# A nanobody against the growth inhibitor PemK

The starting design was a 113-residue nanobody whose three CDR loops were modelled against PemK from Rhodospirillales. All structures and binding effects described here are model predictions, not experimental findings.

Target sequence: MEIPAPKVGHVIAYAYVWRQEYAAGQREGAKNRPCAIVLATARDNGGRLIVTVAPITHTPPSDPAAAVEIWPLTKKRLGLDGNRSWVIVDDLNVFTWPGFDLQPVPQRPETCLYGPLPGGLIRQIRAAIARCYPSAALSDRDV

Starting nanobody: DVQLQASGGGSVQAGGSLRLSCVASQNILHFVALGWYRQVPGSQRERVALIVLGNPSYAGSVEGRFTISRDNAKNSIYLQMNNLKPEDSAVYYCRAHRRRNYWGQGTQVTVSS

Co-folded model of the target and the binder:
Amino acid sequence: MEIPAPKVGHVIAYAYVWRQEYAAGQREGAKNRPCAIVLATARDNGGRLIVTVAPITHTPPSDPAAAVEIWPLTKKRLGLDGNRSWVIVDDLNVFTWPGFDLQPVPQRPETCLYGPLPGGLIRQIRAAIARCYPSAALSDRDV
Amino acid sequence: DVQLQASGGGSVQAGGSLRLSCVASQNILHFVALGWYRQVPGSQRERVALIVLGNPSYAGSVEGRFTISRDNAKNSIYLQMNNLKPEDSAVYYCRAHRRRNYWGQGTQVTVSS
Repeated sequence: MEIPAPKVGHVIAYAYVWRQEYAAGQREGAKNRPCAIVLATARDNGGRLIVTVAPITHTPPSDPAAAVEIWPLTKKRLGLDGNRSWVIVDDLNVFTWPGFDLQPVPQRPETCLYGPLPGGLIRQIRAAIARCYPSAALSDRDV
Repeated sequence: DVQLQASGGGSVQAGGSLRLSCVASQNILHFVALGWYRQVPGSQRERVALIVLGNPSYAGSVEGRFTISRDNAKNSIYLQMNNLKPEDSAVYYCRAHRRRNYWGQGTQVTVSS
């Protein structure tokens, strides 16, 4: 699997861990899911990028303010299915790129990258994270 | 490994202004959240103003009077505090959040009637 440089607005296949699972001690994702990169500019001492991702789910949000629905045309261009999907903006994972939890895209095992979100949608997602931030969880996946 | 140095506190009469500064030892664009909290003795730290992924937000008690900003070239964030009130008196802490929270040492703001 070829691993590209991470870029804000790209959707990747990732073995995500939800905030409740992480708080309970879980360190391996139960299943792979599409995740949106919302920050990719942080570096550690080794010059590696630190990436923050938000998960994409078909589960309708109980709190609409904690989610951003993905536009149907965007889902088609990314190769996602036709079911409704939301980016959950109060549950985030942080890790050093490329990390062990990067996964092949189910239909394209040569890559972890579904593709880019439109600029308007990534701006909407980042603004929604900012509104939820006081209650948002950032789970450190490098531990 | 991330150091934050806060400055700009002092004493001012009600209605006055102060500008707080916080210099980071790393590039401020690398943090999910940057901003200011304040604390009076005996209380928990409270959020004053944040920039989260480039989006500023304010506590209701300071909105319209305080402005958060950043200068990427100087690795600094600022808090411009106008129309200060005695209830704004506190130790102000800058904060940066990436994997964990990093806090500055605090700077005292005292507003007299």

Residues are numbered sequentially along each chain, without an antibody numbering scheme. In CDR1, His30 lay against target Thr41, Ala42 and Arg43, and Val32 against target Leu39 and Leu138. CDR2 followed the target helix carrying Arg126 to Ala130, with Leu53 also reaching a neighbouring strand. The nanobody's Ala33, Leu50, Val52, Arg95 and His97 surrounded target Tyr133. In CDR3, Arg98 and Arg99 met target Ile50, and Arg99 formed a salt bridge with target Asp142.

Each step changed the nanobody and was compared with the baseline, the best design up to that point.

## Step 1: Leu53Ala and Arg95Ala

The Leu53Ala and Arg95Ala variant was predicted to be affinity-lowering. Leu53 had packed against target Val38, Leu39, Arg126 and Ile129, with a backbone hydrogen bond to Arg126, while Arg95 had hydrogen-bonded to target Tyr133. With both side chains shortened, no reliable pose emerged. Either truncation could have been responsible, and neither was kept.

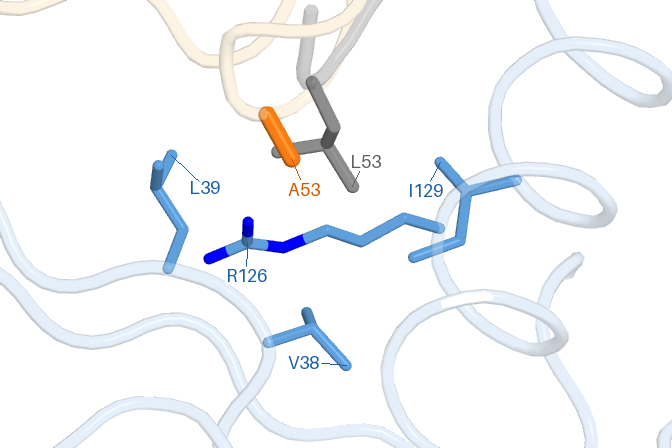
Leu53Ala beside target Val38, Leu39, Arg126 and Ile129, with the old side chain in gray, the new one in orange and target residues in blue. In every panel, a dashed line is a polar contact in that particular model; a bond that most other predictions lack is treated as absent in the text.

## Step 2: Ala33Tyr and Leu53Asp

According to the model, Ala33Tyr with Leu53Asp likely diminished binding. The pair put a large ring where a methyl group had met target Tyr133, and a charge in leucine's largely nonpolar site. Both were plausible liabilities, but the complex was too uncertain to separate them. The baseline stood.

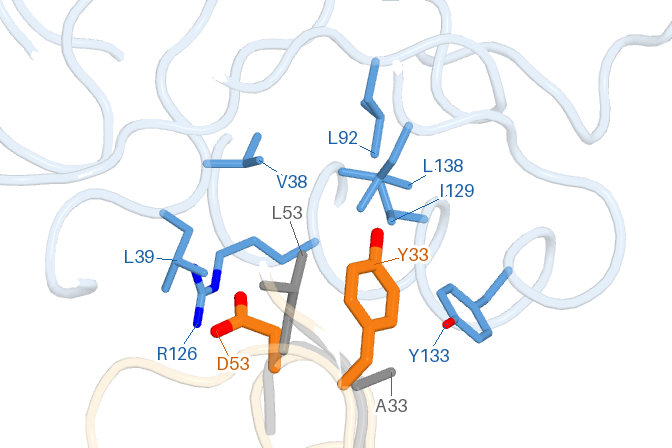
Ala33Tyr and Leu53Asp laid onto the earlier pose, near target Leu39, Arg126, Ile129 and Tyr133.

## Step 3: Asn55Gly

For Asn55Gly, the predicted call was reduced binding. Asn55 had rested on Ala127 and Ala130 of the target helix, whereas the variant could not be placed with confidence. Glycine probably left that surface uncovered and may have loosened CDR2. Asparagine was retained.

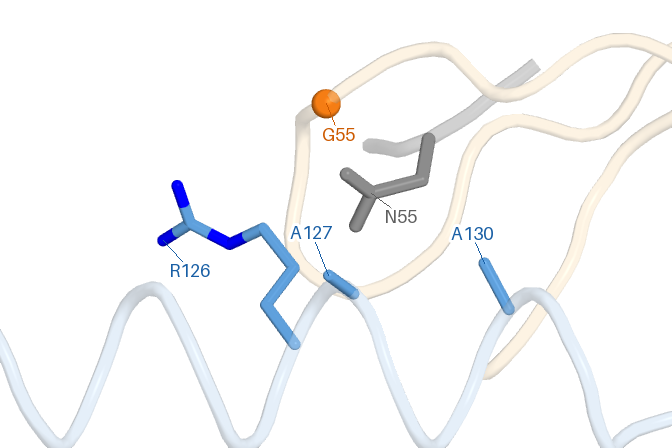
Asn55Gly beside target Arg126, Ala127 and Ala130.

## Step 4: Leu53Glu

Leu53Glu was classed as affinity-lowering in the prediction, and was discarded. No dependable pose was found. Although target Arg126 offered a positive charge nearby, target Val38, Leu39 and Ile129 probably made the site too hydrophobic for a carboxylate.

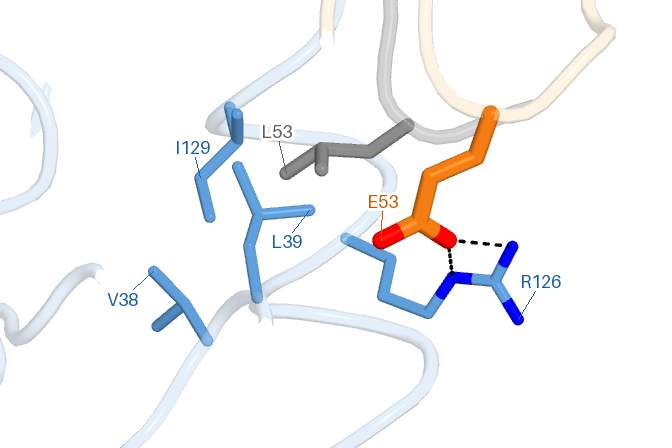
Leu53Glu beside target Val38, Leu39, Arg126 and Ile129.

## Step 5: Arg95Lys

The model indicated that Arg95Lys likely enhanced binding. Lysine preserved the hydrogen bond to target Tyr133 but no longer packed against the ring, and nanobody Arg99 lost contact with target Ile50. These contacts did not explain the gain, though the slimmer side chain may have fitted more easily. The variant became the baseline.

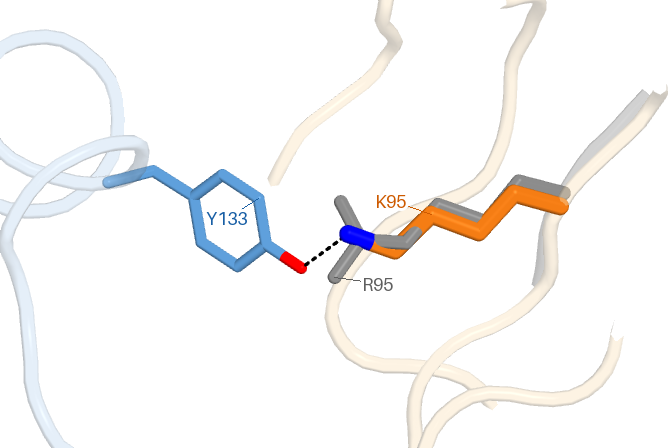
Arg95Lys beside target Tyr133.

## Step 6: Ala33Tyr

For Ala33Tyr alone, the prediction was greatly reduced binding. Alanine had sat directly against target Tyr133, and the tyrosine variant had no convincing pose. There was probably no room for another ring, so alanine stayed.

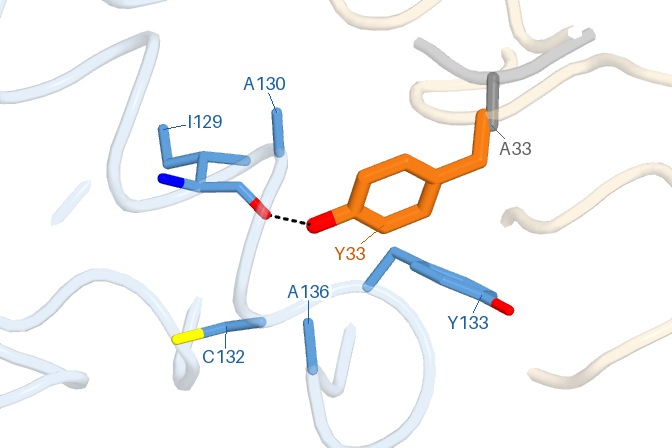
Ala33Tyr among target Ile129, Ala130, Cys132, Tyr133 and Ala136.

## Step 7: Val32Phe

Val32Phe was predicted to be strongly affinity-enhancing. Valine had reached only target Leu39 and Leu138. Phenylalanine kept these partners and added target Thr52, Leu92, Ile129 and Tyr133. The ring appeared to fill a mostly hydrophobic pocket between the strands and the helix that valine had left partly empty. The change was carried forward.

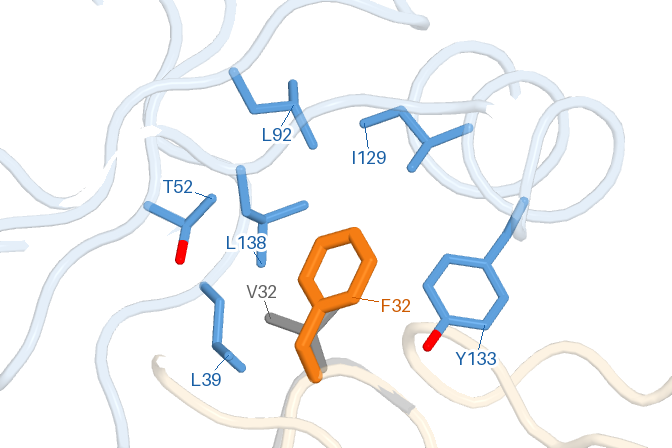
Val32Phe among target Leu39, Thr52, Leu92, Ile129, Tyr133 and Leu138.

## Step 8: His97Thr

By the model's account, His97Thr likely had little effect on binding. Threonine maintained the hydrogen bond to target Tyr133 but gave up histidine's packing on that residue and on target Leu138. Meanwhile, nanobody Arg99 gained contact with target Val94. The imidazole ring thus seemed dispensable, but with no clear advantage the baseline was unchanged.

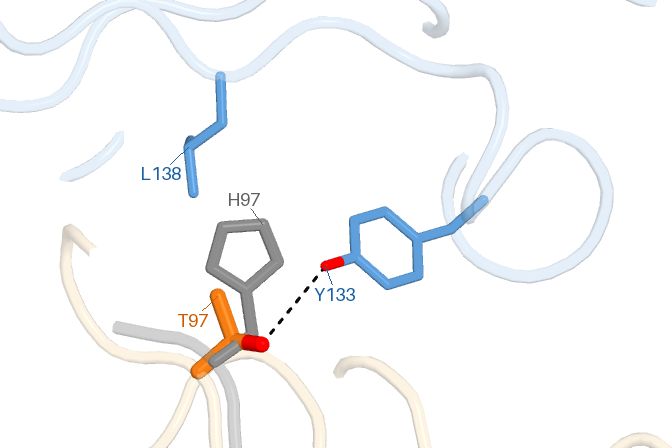
His97Thr beside target Tyr133 and Leu138.

## Step 9: Leu53Gly

The predicted call on Leu53Gly was much weaker binding. The nanobody adopted a different pose, in which Gly53 only grazed target Met1 and Ile3. This suggested that leucine's fit between strand and helix had helped hold CDR2 in place. The change was dropped.

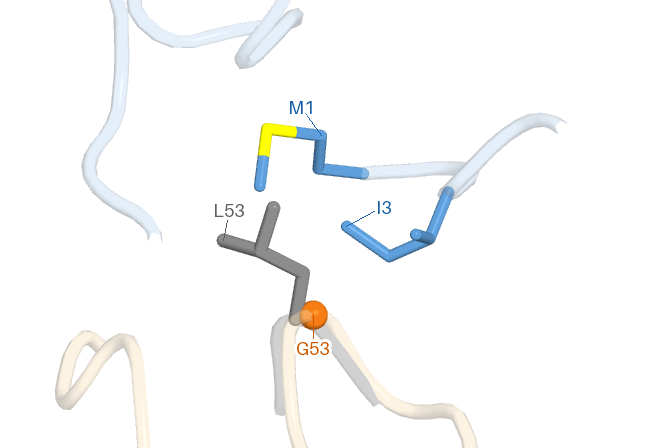
Leu53Gly near target Met1 and Ile3, with the old nanobody laid onto the new pose.

## Step 10: Val52Trp

Val52Trp was computed to be strongly affinity-lowering. Valine had nestled against target Ala130 and Tyr133, whereas tryptophan yielded no trustworthy complex. The indole was probably too large for a position so close to the helix, and valine remained.

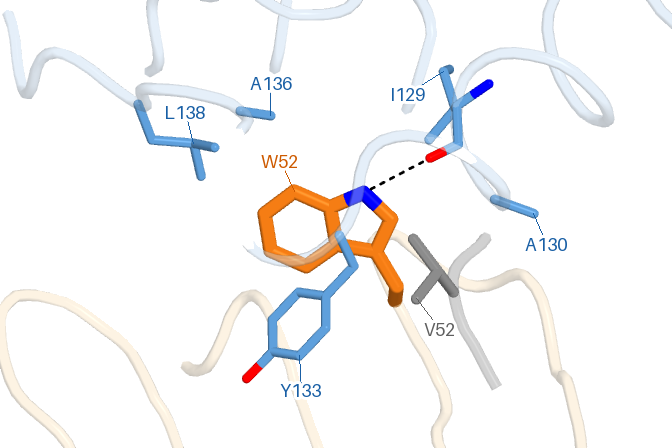
Val52Trp among target Ile129, Ala130, Tyr133, Ala136 and Leu138.

## Step 11: Ser57Thr

The model suggested that Ser57Thr likely enhanced binding. Serine had made no consistent contact from this CDR2 position, but threonine packed against target Ala130. Its extra methyl group plausibly closed a small gap at the edge of the interface. Thr57 joined the baseline.

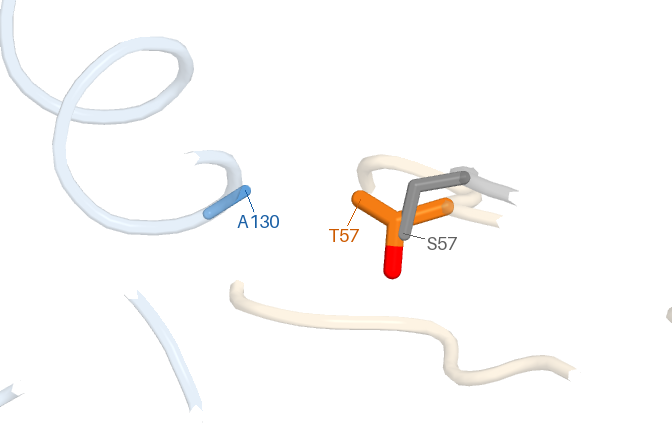
Ser57Thr beside target Ala130.

## Step 12: Thr57Phe

For Thr57Phe, the prediction was sharply reduced binding. The contact with target Ala130 disappeared, and the ring found no lasting partner. Compact shape seemed to matter more here than hydrophobicity, and threonine was kept.

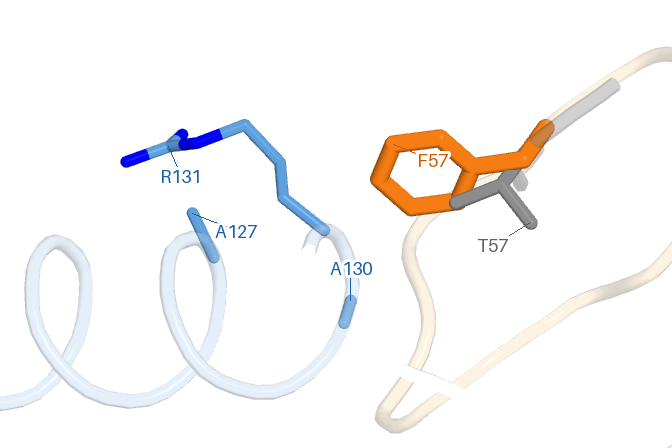
Thr57Phe near target Ala127, Ala130 and Arg131.

## Step 13: Leu53Tyr and Thr57Gln

The Leu53Tyr and Thr57Gln variant was predicted to be strongly affinity-lowering, and was set aside. Its pose was unresolved. Tyrosine may have crowded leucine's site by target Leu39 and Ile129, or the longer, polar glutamine may have suited target Ala130 poorly. The paired change could not distinguish these explanations.

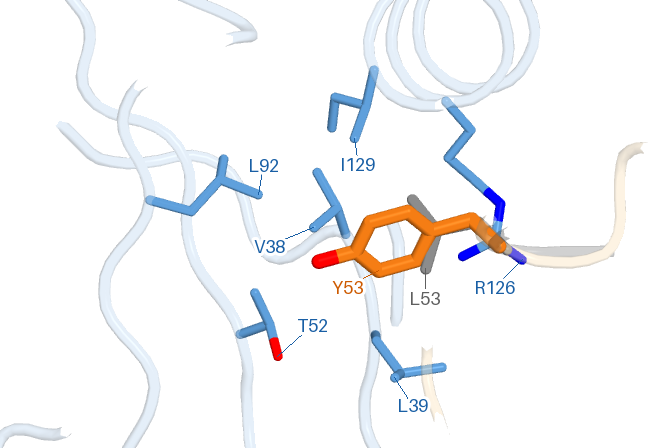
Leu53Tyr laid onto the earlier pose, among target Val38, Leu39, Thr52, Leu92, Arg126 and Ile129.

## Step 14: Asn55Met and His97Thr

According to the model, Asn55Met with His97Thr likely enhanced binding. Methionine kept asparagine's contacts with target Ala127 and Ala130 and extended to Arg126, while Thr97 again hydrogen-bonded to target Tyr133 without packing on it. Nanobody Arg99 gained target Val94, but Leu53 lost target Val38 and its backbone bond to Arg126.

A flexible, nonpolar side chain would suit this alanine-rich helix face, and His97Thr had been neutral on an earlier baseline. Methionine was therefore the likelier contributor, although it was never tested alone. Both changes were adopted.

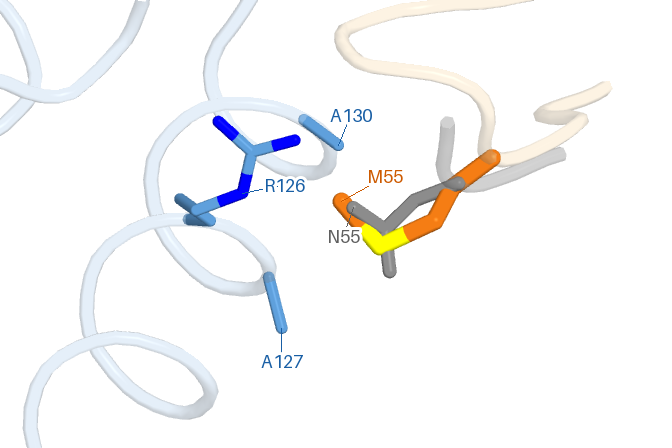
Asn55Met beside target Arg126, Ala127 and Ala130.

## Step 15: Phe31Leu and Ala33Met

For Phe31Leu with Ala33Met, the predicted call was greatly reduced binding. Position 31 still only brushed target Leu39, and Met33 met target Tyr133 as alanine had. However, nanobody Lys95 lost its hydrogen bond to Tyr133, and Arg99 its contact with target Ile50. Crowding at position 33 would agree with the Ala33Tyr result, but Phe31 may also have supported the loop. Neither change was kept.

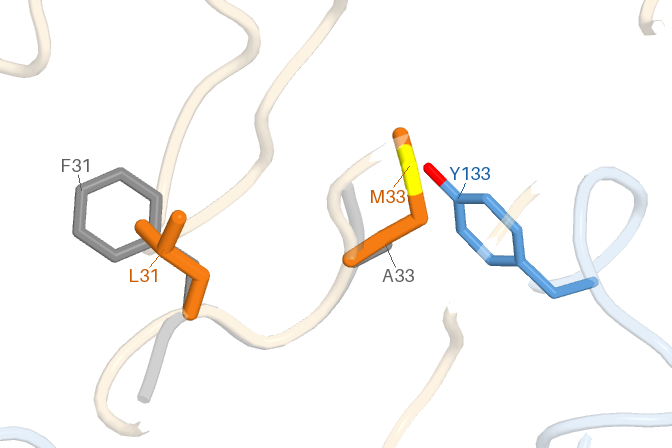
Ala33Met and Phe31Leu, with target Tyr133.

## Step 16: Phe31His and Arg99Asn

The Phe31His and Arg99Asn variant was modelled as strongly affinity-lowering. Arg99 had lain against target Ile50, Val94, Asp140 and Asp142, forming a salt bridge with the last. The variant bound in another pose, with Asn99 against target Pro109 and His31 lacking any persistent contact. Losing the long, charged side chain was a plausible cause, but an effect of His31 could not be excluded. The baseline stood.

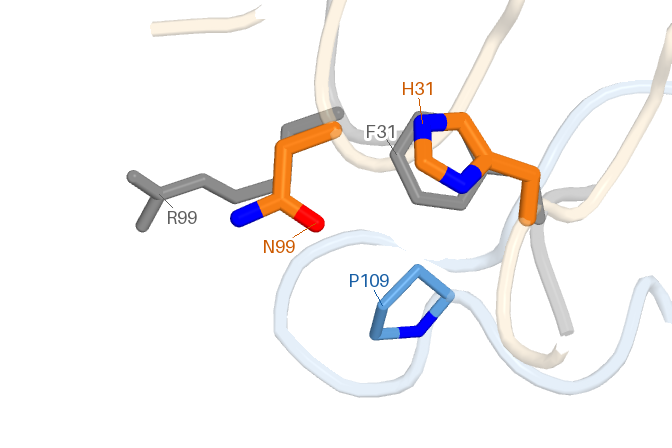
Arg99Asn and Phe31His with target Pro109, the old nanobody laid onto the new pose.

## The resulting design

The best design came from step 14 and carried Val32Phe, Asn55Met, Ser57Thr, Arg95Lys and His97Thr. It was predicted to bind far better than the starting nanobody, with a confidently modelled interface.

Final nanobody: DVQLQASGGGSVQAGGSLRLSCVASQNILHFFALGWYRQVPGSQRERVALIVLGMPTYAGSVEGRFTISRDNAKNSIYLQMNNLKPEDSAVYYCKATRRRNYWGQGTQVTVSS

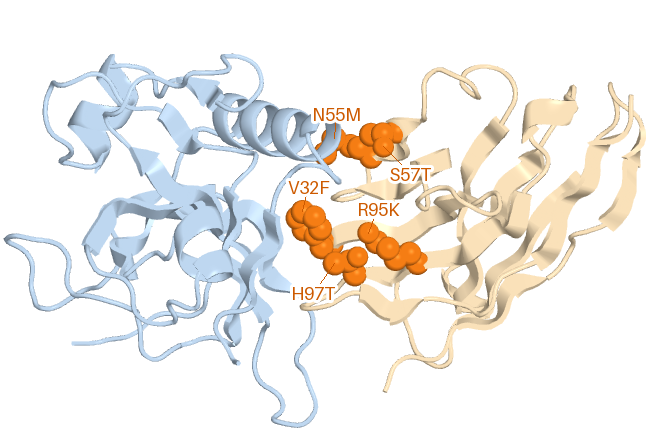
The final complex, with the target in pale blue, the nanobody in pale orange and side chains differing from the start as orange spheres.

## What PemK wants from a binder

The predictions favored filling the hydrophobic pocket around target Leu39, Leu92 and Ile129 with phenylalanine at nanobody position 32, the change that gave the largest predicted gain. Beside it, they favored leucine at position 53, where glycine and glutamate each fared worse, as did pairs containing alanine, aspartate or tyrosine.

Around target Tyr133, they favored compact Ala33 and Val52, with hydrogen-bonding side chains at position 95 (lysine over arginine) and position 97 (threonine or histidine). Along the target helix, they favored methionine at position 55, with the caveat of its paired change, and threonine at position 57, although the latter's contact with target Ala130 was not evident in the final model. Keeping Phe31 and the salt bridge from Arg99 to target Asp142 appeared prudent, though neither was tested alone.

The changes to avoid, as modelled, were aromatic bulk at positions 33, 52 and 57, glycine at 53 or 55, and negative charge at 53. A larger side chain was favored only where the target appeared to leave room for it.